Scientist: The target is a helix-turn-helix transcriptional regulator from Streptomyces, and the binder is a nanobody.

Target: MDGDDRRRRFGGYLAGLRQGTGLSQRQLAARLCTVSGTHSVTRNEVSRWERGERVPESWLPFLARALGVGPADMEQAAAYARGDQRSRPSSTRRRPGGSPDYREPATGRAL

Starting nanobody: QVQLQESGGGLVQPGGSLRLSCAASGTSLRGFKVGWYRQAPGKERELVASITSDGTTNYAESVEGRFTISRDNVKNTLYLQMNSLKPEDTAMYYCRDWFWDSWGQGTQVTVSS

In silico complex, binder last:
């Protein structure tokens, strides 16, 4: 598992939260501008975050407010995406019953 | 990270119903894809059903029409309603979270007359 995969999972998490609120990417960008008091977020920035291009570190508190998520939950997911070692499984990745690790096609879409 | 605990398994006659629960702790499941797998003795673990954060469901062909996956974000719990159970549904059932790659300990479902 590499850092690109983790960032894509985080992007999917943000997309899933946004979709659950019914906001478009443009509407989320507008809400982030409102709650932050800036004009610096566009739909394109939200799209890049949701594709996993980077973890939007400075925006995490505003994303938590805009999406109605506990700040601690947002930070835990972001820490995992950064490769912080807080709660990840062991490196050998064993599963009960011998099931193979399933990897979905298009793993960066929704988590 | 999230910890998952399944419950609701048991012994049931063919044609019966059970509802499985997967209680999550450590973090909210909101925003994550979650689902159910099962493993019968001597067989590989197989996907039964999954649900995305926006509510899109996917079912194995063998259970479509009989099983319904759902989630309750307030209770932080994933459910599997299993109706019209068959002996072939006998297995250990596990819940999974795709973000954390977390699995529960499993709950046994046995369908037998």
């Amino acid at each position: 598992m590499d850092g690109d995969d983790r960032r894509r999972r985080f992007g999917g998490y943000l997309a899933g939260l946004r979709q659950g609120t019914g906001l478009s990417q443009r509407q989320l960008a507008a809400r982030l501008c409102t709650v932050s008091g800036t004009h610096s977020v566009t739909r394109n920035e939200v799209s890049r975050w949701e594709r996993g291009e980077r973890v939007p570190e400075s925006w995490l508190p505003f994303l938590a407010r805009a999406l109605g998520v506990g700040p601690a939950d947002m930070e835990q997911a972001a820490a995992y995406a950064r490769g912080d070692q807080r709660s990840r499984p062991s490196s050998t990745r064993r599963r009960p019953g011998g099931s193979p690790d399933y990897r979905e096609p298009a793993t960066g879409r929704a988590l | 990270q999230v910890q998952l605990q399944e419950s609701g398994g048991g012994l049931v006659q063919p044609g019966g119903s059970l509802r499985l629960s997967c209680a999550a702790s450590g973090t909210s499941l909101r925003g994550f894809k979650v689902g159910w797998y099962r493993q019968a003795p001597g067989k590989e673990r197989e996907l039964v059903a999954s649900i995305t954060s926006d509510g899109t469901t996917n079912y194995a062909e063998s259970v479509e029409g009989r099983f319904t996956i759902s989630r309750d974000n307030v209770k932080n719990t994933l459910y599997l309603q299993m109706n019209s159970l068959k002996p072939e549904d006998t297995a250990m059932y596990y819940c999974r979270d795709w973000f954390w790659d977390s699995w529960g300990q499993g709950t046994q479902v046995t369908v037998s007359s």

Where is the site?

Colleague: Mainly on target helices, around Arg9 to Thr21 and Leu67 to Gln85. Numbering is sequential along each chain, not by antibody convention. All structures and outcomes here are computed predictions, not measurements.

Scientist: How does the candidate R30L/W98F fare?

Colleague: It ranks far lower than the start. Binder Arg30 originally touches target Leu17 and hydrogen-bonds to the Leu67 and Gly68 backbones, while binder Trp98's backbone bonds to target Arg9. The variant cannot be placed reliably.

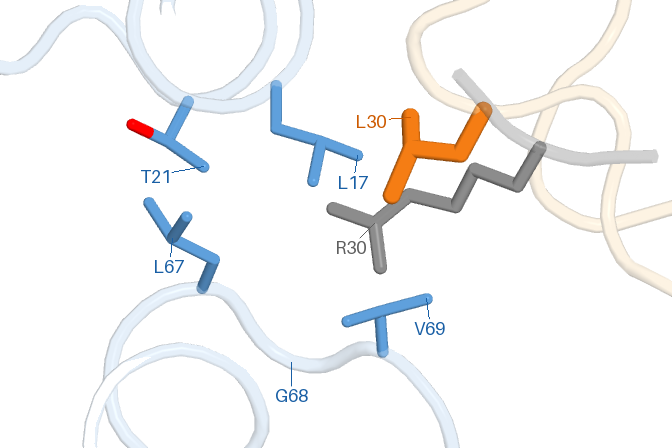
R30L, old side chain gray and new orange, with target Leu17, Leu67 and Gly68 in blue. In every panel, a dashed line is a polar contact in that particular model; some don't hold up in repeat predictions, and the text doesn't count them.

Scientist: What about G31N/F32Y?

Colleague: It is far inferior to the start by the score, with no dependable pose. In CDR1, Gly31 grazes the target and Phe32 rests against target Tyr13. Either enlargement might crowd that helix.

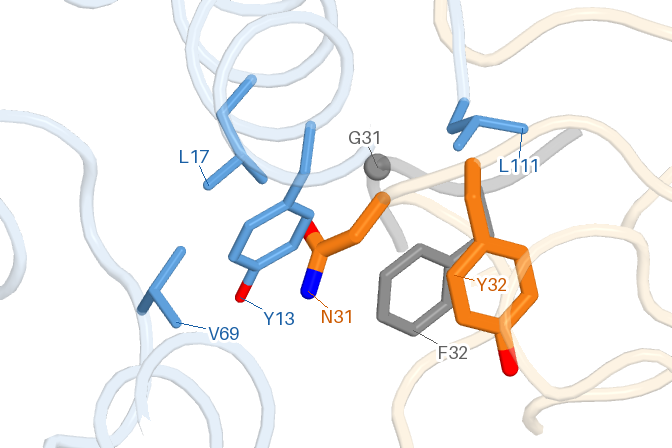
G31N/F32Y overlaid on the earlier pose, with target Tyr13 and Leu17.

Scientist: And F32V/W100L?

Colleague: This ranks far below the start, its placement uncertain. Binder Phe32 meets target Tyr13, and CDR3's Trp100 covers target Gln76, Ala77 and Tyr80. Smaller aliphatic side chains may not replace those broad rings.

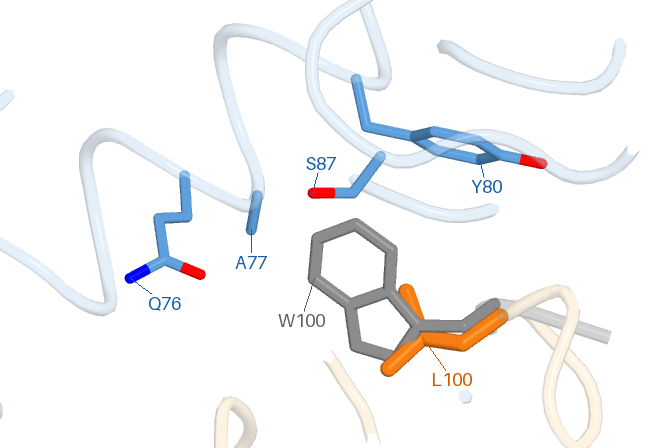
W100L overlaid on the earlier pose, with target Gln76, Ala77 and Tyr80.

Scientist: What does K33P do?

Colleague: It ranks far lower than the start and has no trustworthy pose. Proline cannot keep binder Lys33's salt bridge to target Glu104, and it may also distort the binder's backbone.

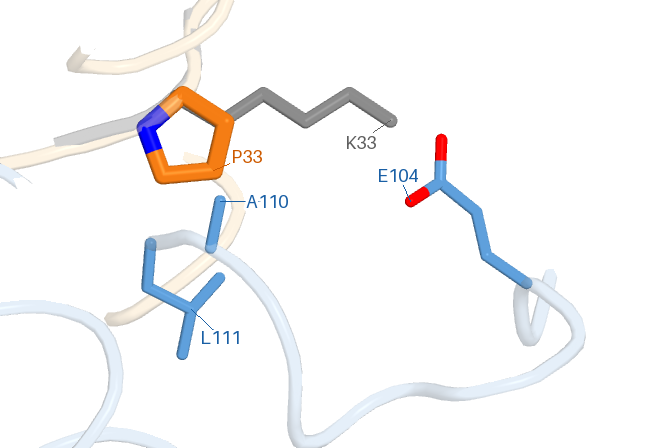
K33P overlaid on the earlier pose, with target Glu104.

Scientist: How about G31L/S53L?

Colleague: It is far inferior by the score, so the start stays. Binder Gly31 and Ser53 lie by the same helix, the serine against target Gly16. Placement becomes unreliable, perhaps because a leucine lacks room.

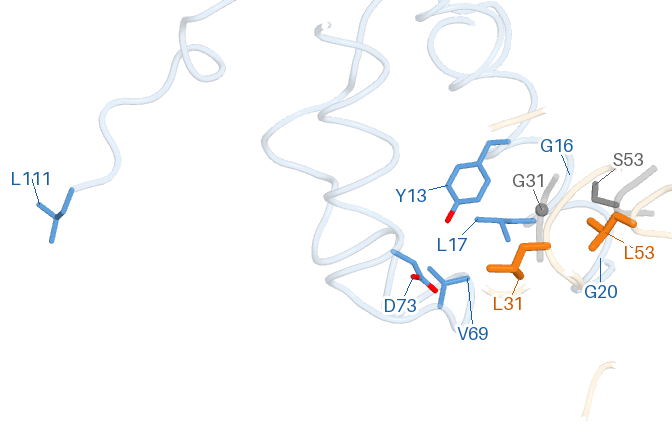
G31L/S53L with target Tyr13, Gly16 and Leu17.

Scientist: And S28G/S53G?

Colleague: It ranks higher and becomes the best design so far. Binder residue 28 loses its faint contact with target Asp73, and residue 53 now only brushes target Gly16. The pose shifts: binder Thr27 trades its hydrogen bond to Asp73 for packing, and binder Asp54 meets target Gln19. The glycines may let the loops settle differently.

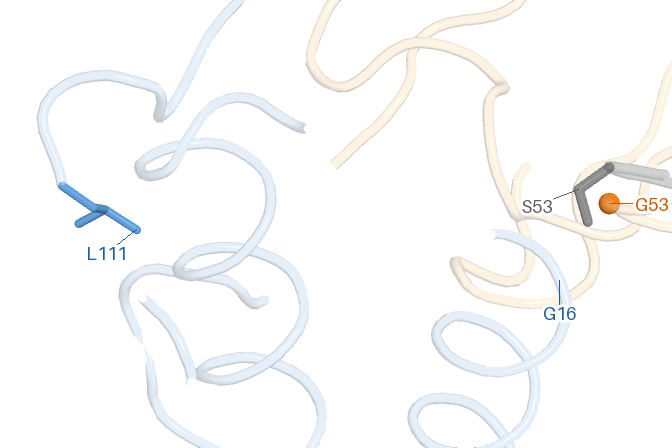
S53G with target Gly16.

Scientist: With those carried forward, what does R30L do?

Colleague: It ranks far lower. Leucine keeps the contact with target Leu17 but loses the hydrogen bonds to the Leu67 and Gly68 backbones, which suggests they matter. The shifted pose also separates binder Arg96 from the like-charged target Arg9, apparently without compensating.

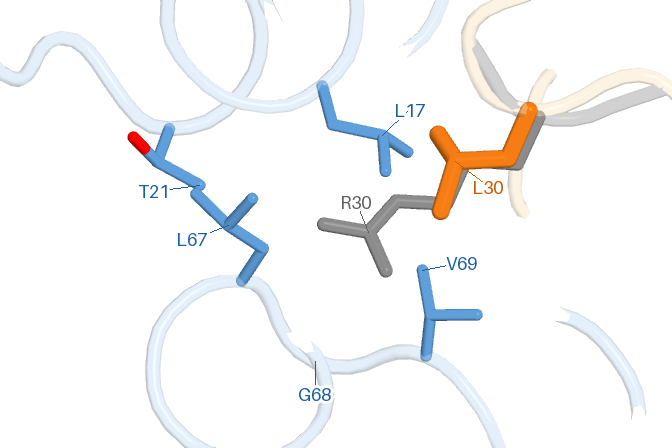
R30L with target Leu17, Leu67 and Gly68.

Scientist: What about R30I/G53S?

Colleague: By the score it is far inferior to the best design so far, and its pose is unresolved. Isoleucine cannot supply binder Arg30's side-chain hydrogen bonds, though restoring Ser53 may also contribute.

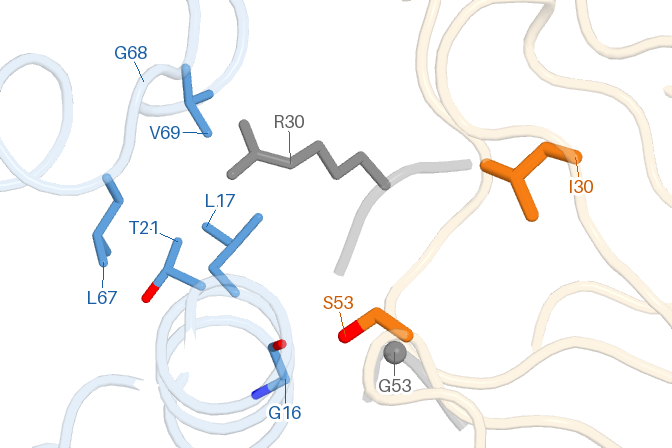
R30I/G53S overlaid on the earlier pose, with target Gly16, Leu17, Leu67 and Gly68.

Scientist: And W98F alone?

Colleague: It ranks higher and is carried forward. The pose shifts, but binder residue 98 keeps its backbone hydrogen bond to target Arg9, so the contacts don't explain the gain. R30L now looks the likelier cause of the first candidate's drop.

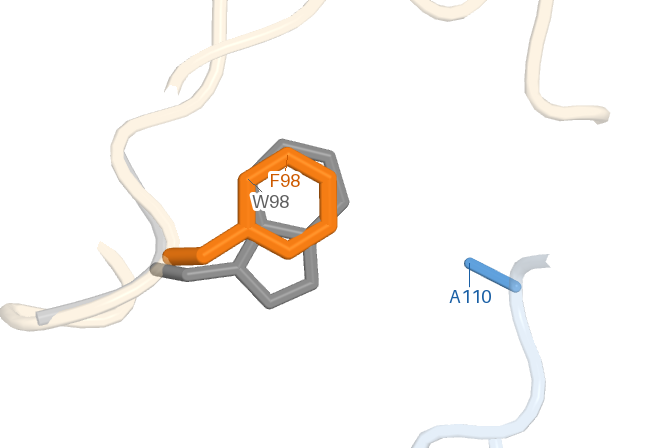
W98F with target Ala110, the old binder overlaid on the new pose.

Scientist: How does D54N/F99L compare?

Colleague: It ranks far lower, with no reliable placement. Binder Asp54 previously touches target Gln19, while Phe99 nestles among target Arg9, Phe10, Ala77 and Tyr80. Leucine may fill that space poorly, but neither substitution is isolated.

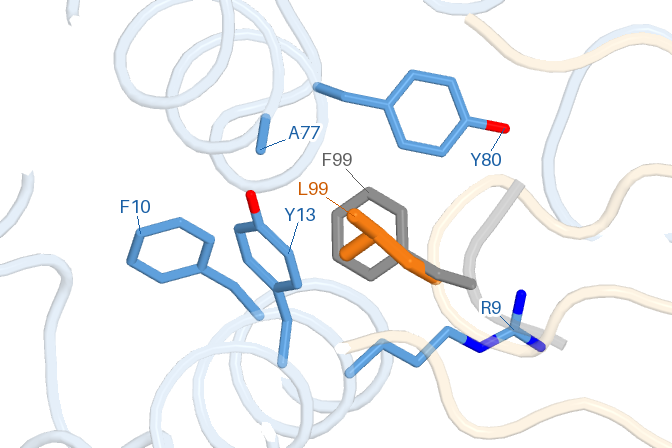
F99L with target Arg9, Phe10, Ala77 and Tyr80.

Scientist: What about G31Y/W100V?

Colleague: It is far inferior by the score, and the pose is uncertain. Tyrosine may crowd the target helix around Tyr13 and Gly16, while valine offers target Gln76, Ala77 and Tyr80 much less surface than tryptophan does.

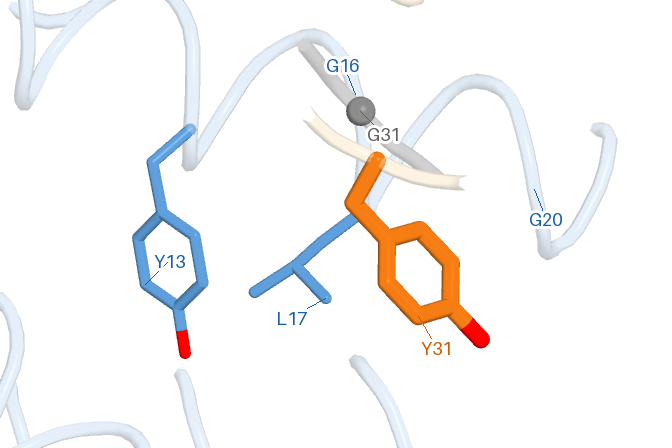
G31Y with target Tyr13, Gly16 and Leu17.

Scientist: And F32W/W100D?

Colleague: That ranks far lower, without a credible pose. Tryptophan may be too large beside target Tyr13, and aspartate puts a charge where binder Trp100's ring covers target Ala77 and Tyr80.

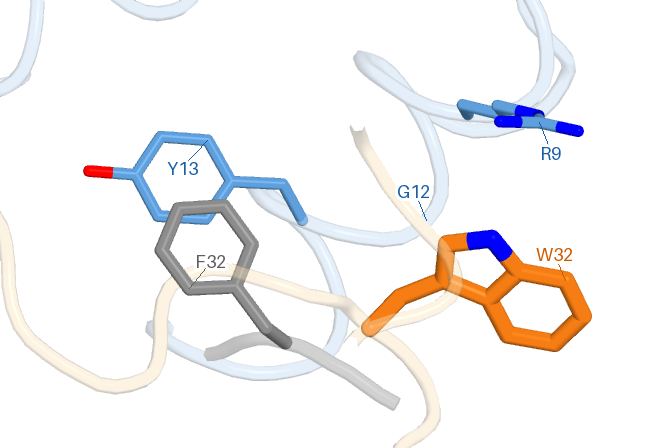
F32W overlaid on the earlier pose, with target Arg9, Gly12 and Tyr13.

Scientist: How does G31S/F99L fare?

Colleague: It is far inferior by the score and cannot be placed with confidence. Even serine might crowd the helix that binder Gly31 skims, but losing the ring against target Phe10 and Tyr80 could equally explain it.

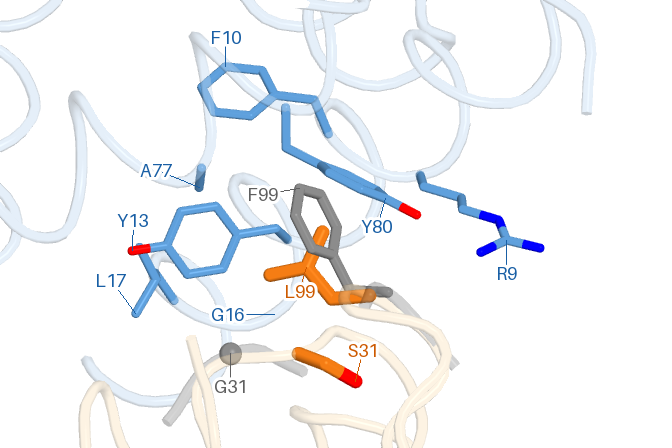
G31S/F99L overlaid on the earlier pose, with target Phe10, Tyr13 and Tyr80.

Scientist: What about D54G/F99Y?

Colleague: It is superior by the score and becomes the best design so far. In a shifted pose, binder Tyr99 keeps phenylalanine's contacts, adds target Tyr13 and hydrogen-bonds to the target's Ala77 backbone. Binder Gly54 only skims target Gly16, Gln19 and Gly20. The new hydroxyl plausibly helps, though the credit cannot be divided.

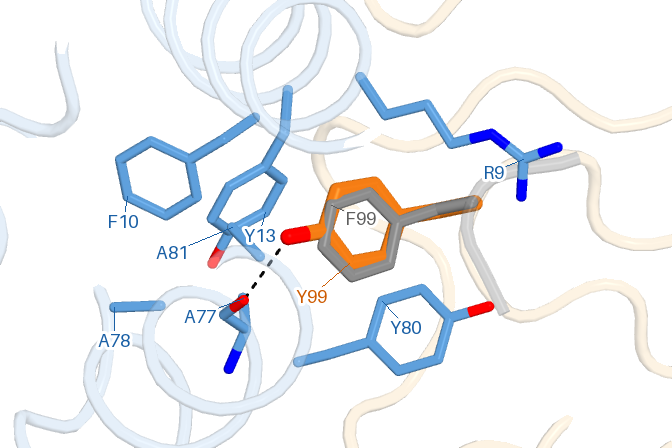
F99Y with target Arg9, Phe10, Tyr13, Ala77 and Tyr80.

Scientist: And R30F/Y99F?

Colleague: It ranks far lower, and the pose moves. Binder Phe30 merely grazes target Tyr13, losing arginine's contact with target Leu17 and its hydrogen bonds to Thr21, Leu67 and Gly68. Binder Phe99 loses the Tyr13 contact and the bonds to target Arg9 and Ala77. Both losses may matter.

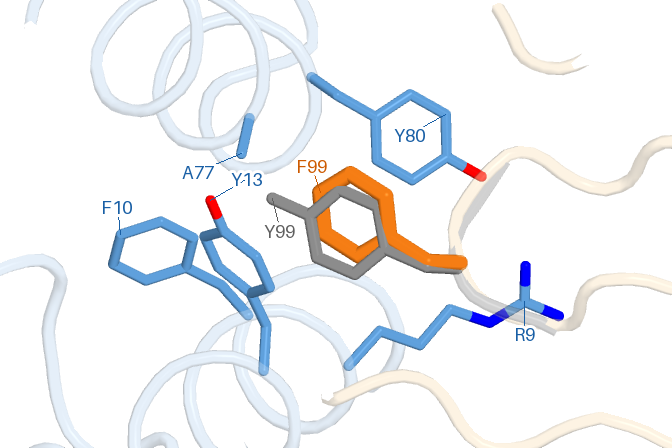
Y99F with target Arg9, Tyr13 and Ala77, the old binder overlaid on the new pose.

Scientist: What does T27Y do?

Colleague: It ranks about level and is not kept. Binder residue 27 leaves target Asp73 and Gln76 for Pro89. As the pose shifts, binder Trp100 gains target Arg88 and Pro89, while binder Gln1 loses its backbone bond to Gln76. These changes may cancel out.

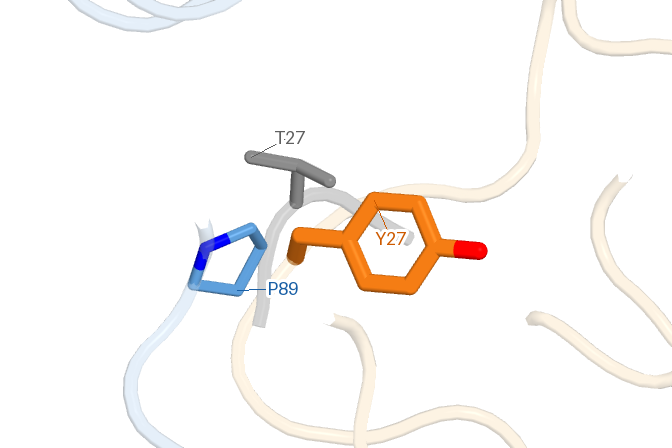
T27Y with target Pro89, the old binder overlaid on the new pose.

Scientist: How about G53S/Y99N?

Colleague: It ranks far lower, with its placement in doubt. Asparagine probably cannot span the space binder Tyr99 fills between target Phe10 and Tyr80, and serine adds bulk near target Gly16 and Gly20.

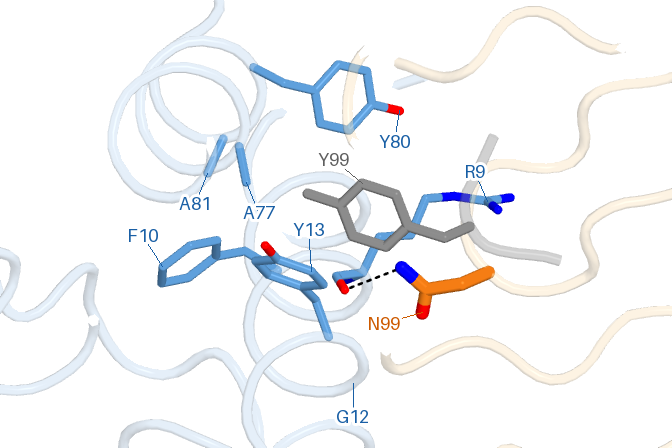
Y99N with target Phe10, Tyr13, Ala77 and Tyr80.

Scientist: Which design is best overall?

Colleague: The one carrying S28G/S53G/D54G/W98F/F99Y. It ranks far higher than the start, and its predicted interface is confident.

Final nanobody: QVQLQESGGGLVQPGGSLRLSCAASGTGLRGFKVGWYRQAPGKERELVASITGGGTTNYAESVEGRFTISRDNVKNTLYLQMNSLKPEDTAMYYCRDFYWDSWGQGTQVTVSS

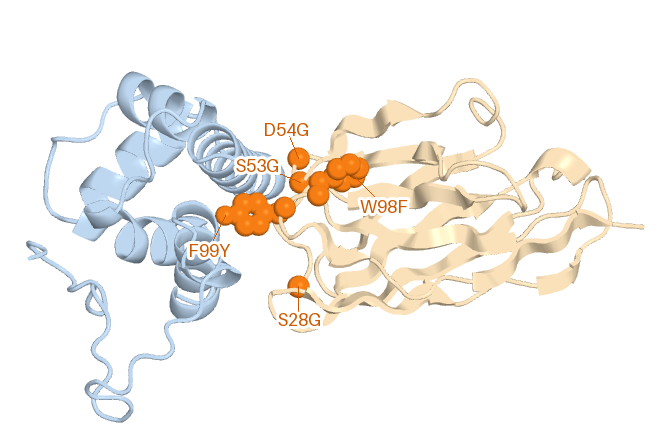
The final complex, target pale blue and binder pale orange, with side chains that differ from the start as orange spheres.

Scientist: So what does this target want from a binder?

Colleague: In CDR1, the predictions favor Arg30, long enough to lie against target Leu17 while hydrogen-bonding to Thr21 and the Leu67 and Gly68 backbones. They also favor keeping binder Phe32 against target Tyr13.

In CDR3, they favor aromatics: Phe98 with its backbone bonded to target Arg9, Tyr99 between the helices and bonded to target Ala77, and Trp100 over target Gln76, Ala77 and Tyr80. Binder Asp101 forms a salt bridge with Arg9, though it is never varied. Glycines at binder positions 28, 53 and 54 suit the best design, but none is assessed alone.

The predictions argue against hydrophobic replacements for binder Arg30 and against proline at 33. Less firmly, because these substitutions come in pairs, they disfavor enlarging binder Gly31, replacing Phe32, or removing the rings at 99 and 100.